The site on this target, a putative periplasmic or secreted lipoprotein from Beggiatoa, poses a mixed chemical problem. Aliphatic side chains from a helix and neighbouring strands lie beside arginines, histidines and a polar turn, so a binder must cover hydrocarbon while satisfying nearby charges and hydrogen-bonding groups.

Target sequence: MPPVPALSALEVIRKFQRLGWVIRRQTGSHIMMNKVGHPALLVVPNHPEVARGTLRGLIRVAGLTVEEFIKA

Starting antibody Fv: VH: QVQLVQSGAEVKKPGASVKVSCKASGYSFGIYFISWVRQAPGQGIEWMGWIIMDNGATNYAQKVQGRVTMTTDRSTSTAYMDLRSLRSDDTAVYYCARHAIPGPGSSSPSGFKLVWGQGTTVTVSS VL: DVVMTQSPLSLPVTLGQPASISCRSSQSLLDDDGDTQLNWFQQRPGQSPRRLIYKVSNRDSGVPDRFSGSGSGTDFTLKISRVEAEDVGFYYCMQNHEESNTFGGGTKVEIK

Co-folded model of the target and the binder:
């Protein structure tokens, strides 16, 4: 099982955008993304580095494997 | 370096509309939010809303909700603010400001870097 | 919307002396990540605003260390340890804790 990478908020968001997720709203702390036809809301911490446990949670909520996310 | 260049000054009558442009030049990569603010003569800064350059998602200040429309043209890296039903108290200098989502190699907690346009004077008079 | 209240409205200072500006928010600006979403902006005469301080106390790139921010909850302070001629202008606090943003009414700093 591949390790979850250490990524910035921008890198995480770009990968989810390539997977069809769209930014909808922002606070100073979080970027909210959704995807047409998917019930989940991704809440991405707006940080220079997204904690790996948090990123693993986002990948799971998006219904993806880590491999699918990394390849994106 | 990134620069924001805004459209020129406008003189309008009450009831008219104005559309101000804000074009990003230089390095224009990453994901950016364009905030719009205004400053009436001798007054403080009033936030009007923001728009996401990439997809056009918006959030408007309550005071201007219903009268403002913010849009983008990604192909020209330009954001627009259209204010309708102008009143004399809409007379102000309008600014756009850009901030970016933190990218790779950002060691500073300052992930948002703000760049401001030069301002656009809109005068609403009878 | 969150109301931001600044004091004083006008602050005449002597060159080389300290200056202090207060800002109060109508509600806490502390978020779930433990960050407080309070910023300070400077607007020199005839210029666009620029951010000086974010998250209460962090200086933006290129901001001199004579500028410092402090505070918590709803009460915040911007200090200039030794005012220089280039510091003349308006200073604003701003919150980005909510999706809507709001500015304080501003403080005019001028040399007496």

All structures and effects on binding are computed predictions, not measurements. Binder residues carry H: (heavy) or L: (light), numbered sequentially along each chain; unprefixed residues belong to the target. Each step applies one or more swaps to the template, the best design so far.

In the H:A57P variant, the binder's predicted hold on the target is much weaker. H:Ala57 only grazes Ile23 and Arg24, yet with proline the complex cannot be modelled reliably. Proline may distort CDR-H2, whose H:Asp54 and H:Asn55 engage Arg14 and the Ile23 backbone. The template is retained.

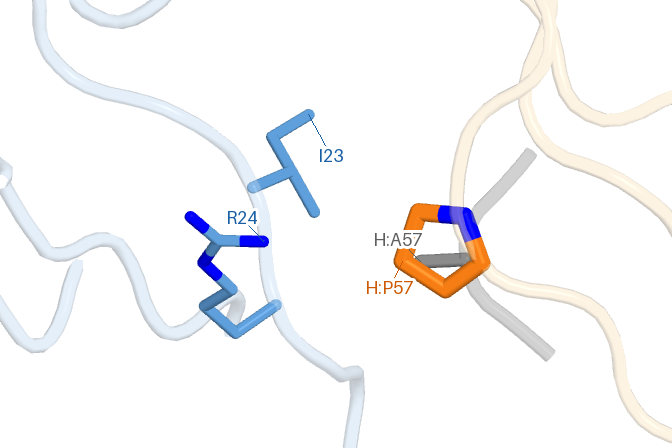
H:A57P is shown near Ile23 and Arg24, with the old side chain gray, the new one orange and target residues blue. Throughout, dashed lines are the polar contacts of just the one model drawn; the description keeps to bonds found in a majority of the models.

H:P104S appears to boost predicted binding greatly. In CDR-H3, H:Pro104 rests against Glu11, whereas serine hydrogen-bonds to Glu11 and, through its backbone, to Ser8. A small polar residue with a free backbone NH plausibly suits this polar spot at the start of the helix. This variant becomes the template.

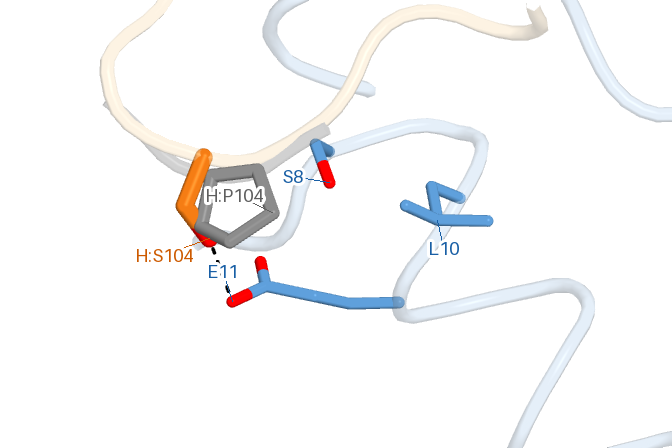
H:P104S is shown with Ser8, Leu10 and Glu11.

With H:N55S and L:N96D together, the binding outlook is likely strongly negative. H:Asn55 hydrogen-bonds to the Ile23 backbone, and L:Asn96 in CDR-L3 pairs backbone to backbone with Gly28. The variant yields no dependable structure, so this step cannot show which swap is responsible. Both are dropped.

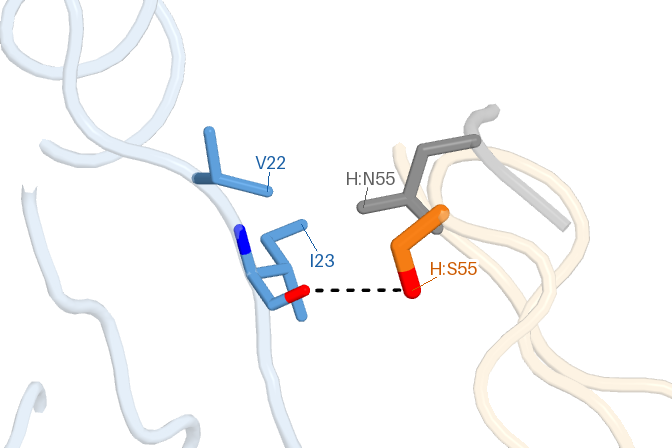
H:N55S is shown with Val22 and Ile23.

What H:H99S with H:K113M does to predicted binding is improve it. H:His99 only brushes Gln26, and neither H:Ser99, H:Lys113 nor H:Met113 touches the target consistently. The contacts do not explain the gain, which may arise within CDR-H3. Both swaps enter the template.

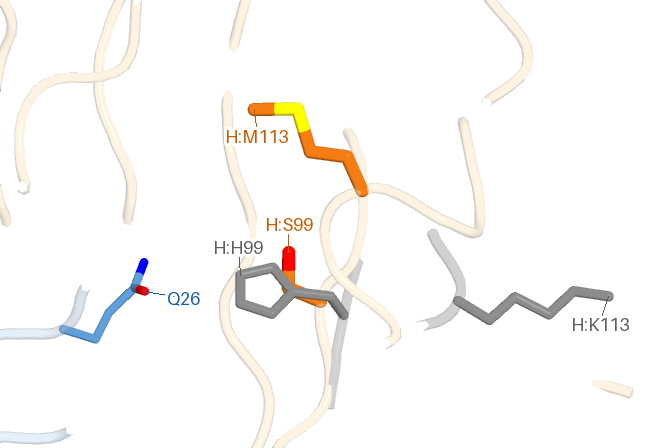
H:H99S and H:K113M are shown with Gln26.

If H:I101E with H:S108A is tested, it should come out far behind the template. H:Ile101 sits in a hydrophobic patch formed by Ala9, Leu10, Ile13 and Ile31, while H:Ser108 has no regular partner. No reliable complex emerges. Burying a carboxylate among aliphatic groups is the likelier cause, though it is not isolated, and the pair is discarded.

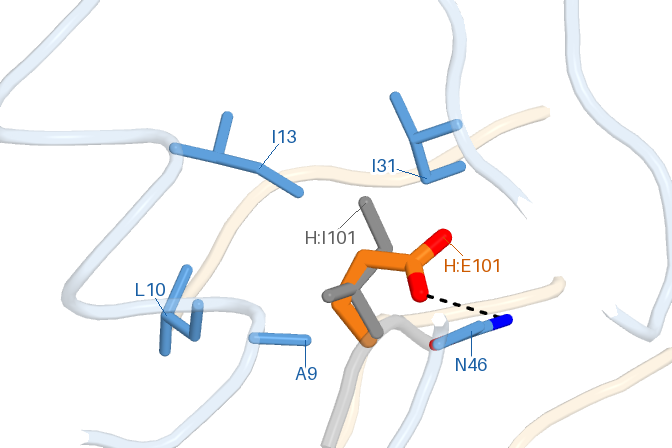
H:I101E is shown with Ala9, Leu10, Ile13, Ile31 and Asn46.

In the variant carrying H:F33W and H:I101S, the modelled hold is much weaker. Tryptophan in CDR-H1 keeps the phenylalanine's contacts with Gln26 and Ile31 and adds a hydrogen bond to Gln26. H:Ser101 bonds to Asn46 but abandons the hydrophobic patch. As with glutamate, lost nonpolar burial probably dominates, although the tryptophan may contribute. Neither is kept.

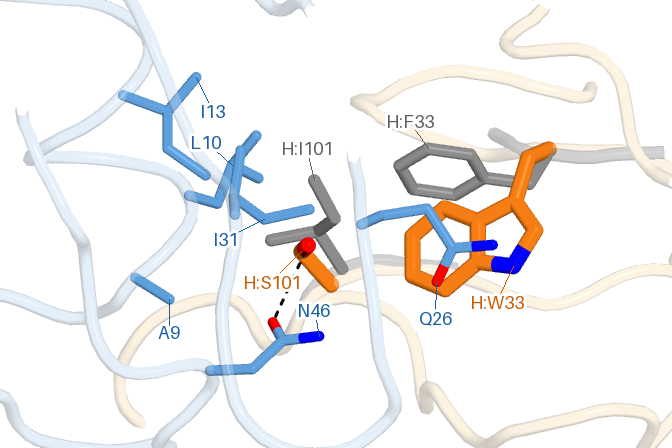
H:I101S and H:F33W are shown with Ala9, Leu10, Ile13, Gln26, Ile31 and Asn46.

H:W50F with H:P102M appears to compromise predicted binding severely. The smaller ring at H:50 in CDR-H2 still meets Gln26 but no longer covers Arg25. Methionine preserves the proline's backbone bond with Leu10 and its contacts with Asn46, His47 and Pro48, adding a backbone bond to Asn46. Elsewhere, L:Asp33 gains a bond to His30 and H:Ile31 loses Ile13. Either swap could be costly, and the template stands.

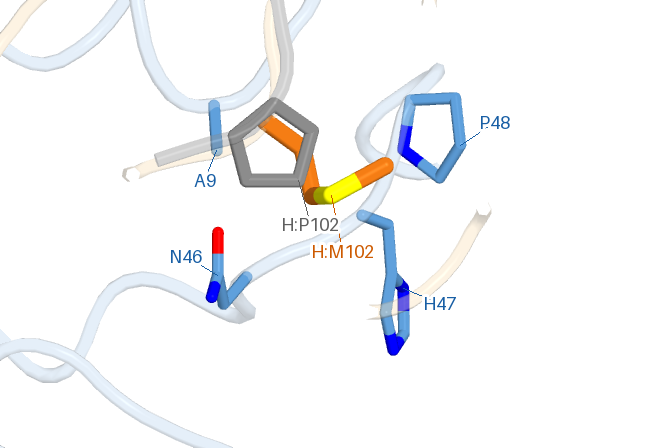
H:P102M is shown with Ala9, Asn46, His47 and Pro48.

For H:I31V with H:P102Y, the binding outlook is likely negative. Valine in CDR-H1 retains Leu10 and Ile23 but falls short of Ile13 and Arg14, suggesting that isoleucine's extra carbon helps fill the site. Tyrosine makes the same contacts as methionine did at H:102. The two effects cannot be separated, and neither swap advances.

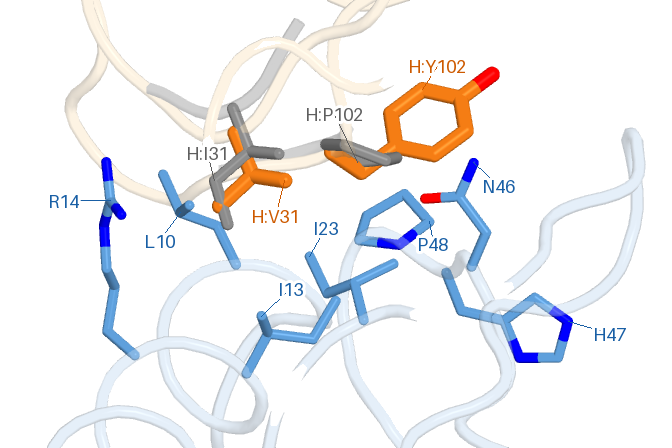
H:P102Y and H:I31V are shown with Leu10, Ile13, Arg14, Ile23, Asn46, His47 and Pro48.

What H:S108D with H:P109S does to computed binding is essentially nothing. Neither CDR-H3 position engages the target persistently before or after, which fits the result. The template is unchanged.

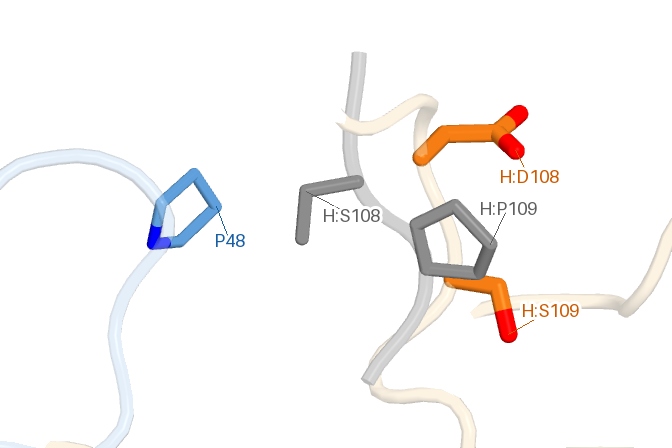
H:P109S and H:S108D are shown with Pro48.

If L:Q37P is tested, it should fall far behind the template. L:Gln37 in CDR-L1 lies against Gly28 and hydrogen-bonds to Ser29, whereas proline merely skims them. L:Asp31 also loses its packing against Ser29, and L:Asp33 shifts its hydrogen bond from His47 to His30. Proline seems both to remove a polar partner and to unsettle the loop, and it is not adopted.

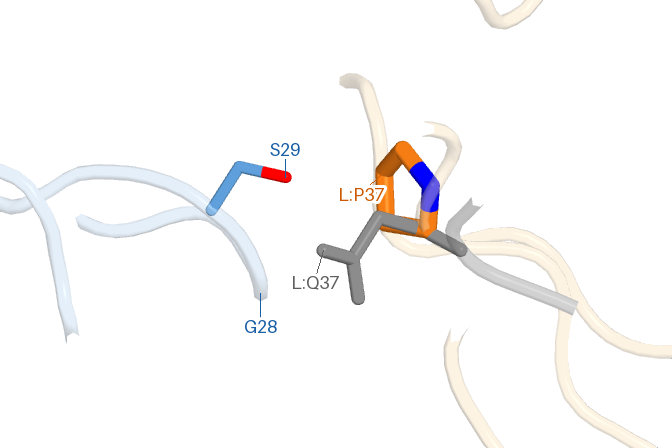
L:Q37P is shown with Gly28 and Ser29.

With H:S104F and L:E99N, the predicted hold is much weaker. Phenylalanine loses the backbone bond to Ser8 and lies only loosely along residues including Glu11 and Pro48. In CDR-L3, asparagine gives up the salt bridge from L:Glu99 to Arg25 and makes only glancing contacts. Each swap removes a polar interaction, so both may contribute, and both are dropped.

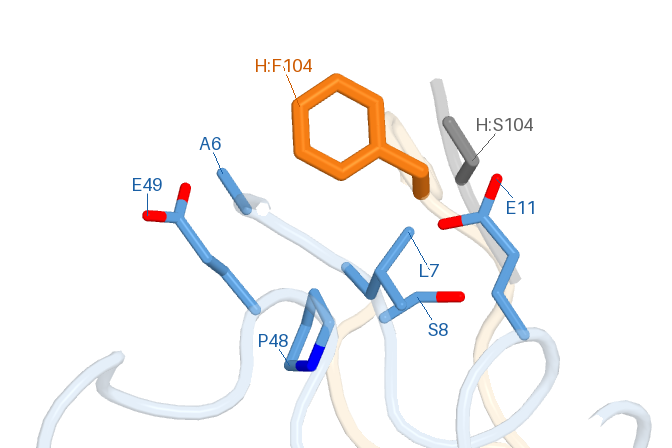
H:S104F is shown with Ala6, Leu7, Ser8, Glu11, Pro48 and Glu49.

H:F29A with L:D32T appears neutral for predicted binding. The faint contact between H:Phe29 and Leu10 disappears, and threonine at L:32 brushes His30 as aspartate did. Both side chains seem peripheral, and the template stays.

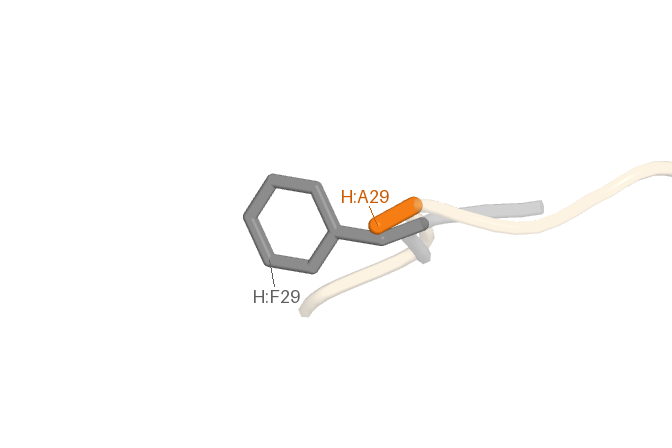
H:F29A is shown with no target residue close enough to draw.

For H:P102R, the binding outlook is likely negative. Arginine keeps the Leu10 backbone bond and the contacts with Asn46, His47 and Pro48. It adds a backbone bond to Asn46, and L:Asp33 gains a bond to His30, so lost contacts do not explain the decline. Methionine and tyrosine also occur in poorer variants, suggesting that proline's compact, rigid ring helps shape CDR-H3. Proline remains.

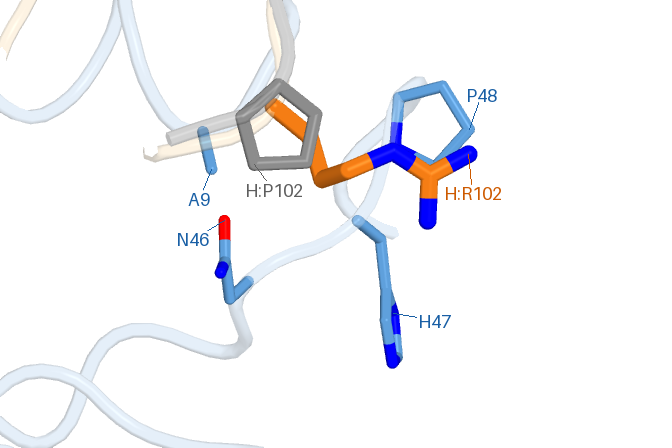
H:P102R is shown with Ala9, Asn46, His47 and Pro48.

What H:S106E with L:N101Y does to modelled binding is improve it. H:106 in CDR-H3 has no lasting contact with either side chain. In CDR-L3, tyrosine reaches Gln26 with a hydrogen bond, where the shorter asparagine had no regular partner. That bond is a plausible source of the gain, though the swaps are not tried separately. Both join the template.

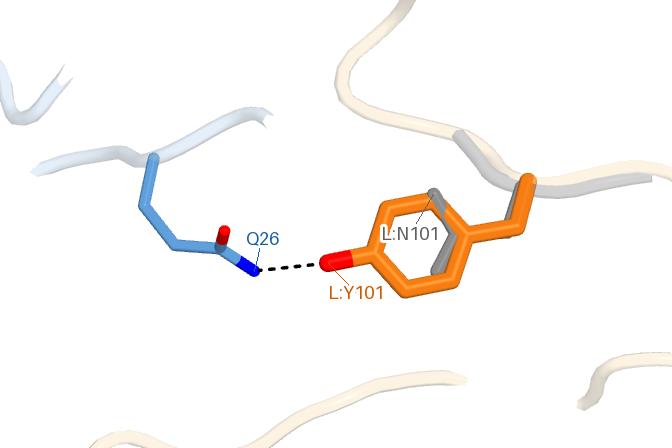
L:N101Y is shown with Gln26.

If H:P109D with L:D31Y is tested, it should come out far behind the template. H:109 loses only a marginal contact with Pro48. Tyrosine in CDR-L1 lies against Ser29 and His30 but trades the aspartate's hydrogen bond to Ser29 for one to His30. L:Gln37 also loses its Ser29 bond, and L:Asp33 its packing against His47. The bulky ring probably disrupts this polar network, and the pair is set aside.

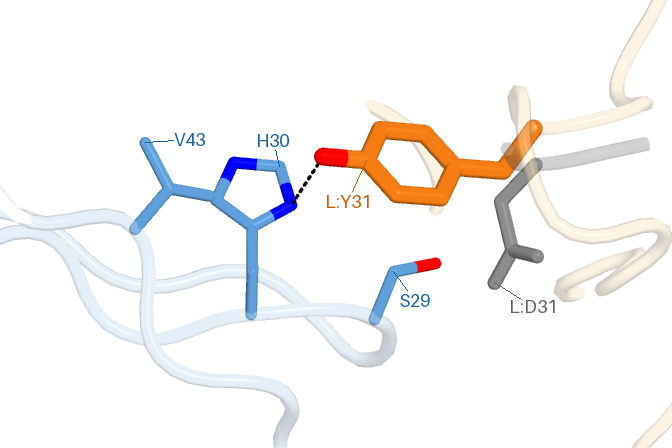
L:D31Y is shown with Ser29, His30 and Val43.

In the variant carrying H:N55S and L:Q37D, the predicted hold is about unchanged. Serine keeps the bond to the Ile23 backbone, aspartate keeps the Gly28 contact and Ser29 bond, and L:Asp33 gains a bond to His30. Both positions seem to accept another hydrogen-bonding side chain, which points to L:N96D as the likelier cause of the earlier loss with H:N55S. The template is retained.

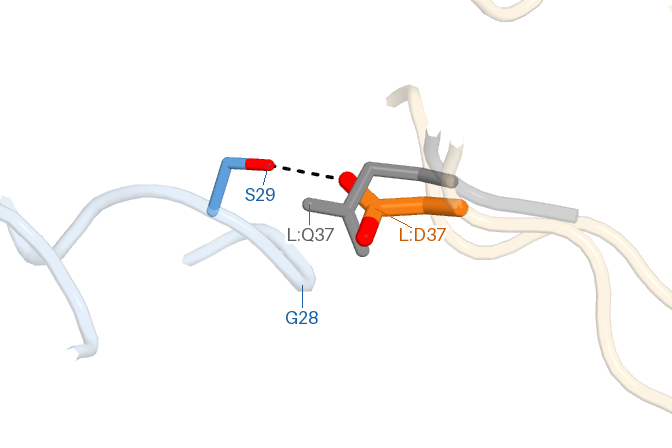
L:Q37D is shown with Gly28 and Ser29.

The best design combines H:H99S, H:P104S, H:S106E, H:K113M and L:N101Y. It is predicted to bind far better than the starting antibody, with a confidently modelled interface.

Final sequence: VH: QVQLVQSGAEVKKPGASVKVSCKASGYSFGIYFISWVRQAPGQGIEWMGWIIMDNGATNYAQKVQGRVTMTTDRSTSTAYMDLRSLRSDDTAVYYCARSAIPGSGESSPSGFMLVWGQGTTVTVSS VL: DVVMTQSPLSLPVTLGQPASISCRSSQSLLDDDGDTQLNWFQQRPGQSPRRLIYKVSNRDSGVPDRFSGSGSGTDFTLKISRVEAEDVGFYYCMQNHEESYTFGGGTKVEIK

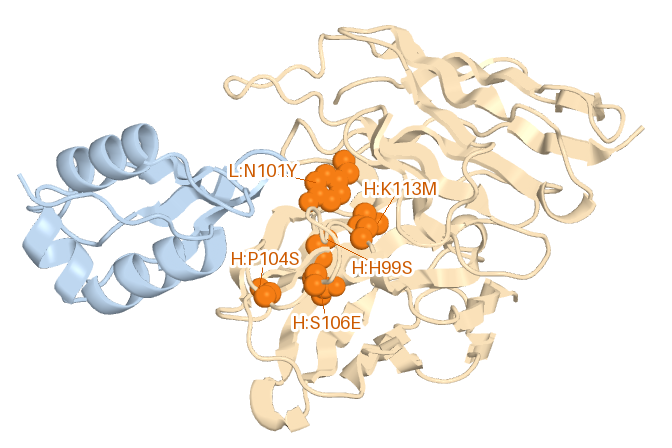
The final complex is shown with the target pale blue, the binder pale orange and side chains that differ from the start as orange spheres.

The predictions favor a hydrophobic centre: H:Ile101 against Ala9, Leu10, Ile13 and Ile31, H:Ile31 spanning Leu10, Ile13, Arg14 and Ile23, and H:Pro102 beside the Asn46 to Pro48 loop. Aromatics at H:33, H:50 and L:101 meet Gln26, with H:Trp50 also covering Arg25. Carboxylates at H:54 and L:99 pair with Arg14 and Arg25. Compact hydrogen-bonding residues suit H:55, at the Ile23 backbone, and L:31 and L:37, at Ser29, while L:Asn96 holds Gly28. Serine is favored at H:104, although its hydrogen bonds do not persist in the final model.

The predictions argue against proline at H:57 or L:37 and against replacing H:Pro102. On evidence from paired swaps, they also disfavor polar residues at H:101, smaller side chains at H:31 or H:50, bulky rings at H:104 or L:31, aspartate at L:96 and loss of the charge at L:99.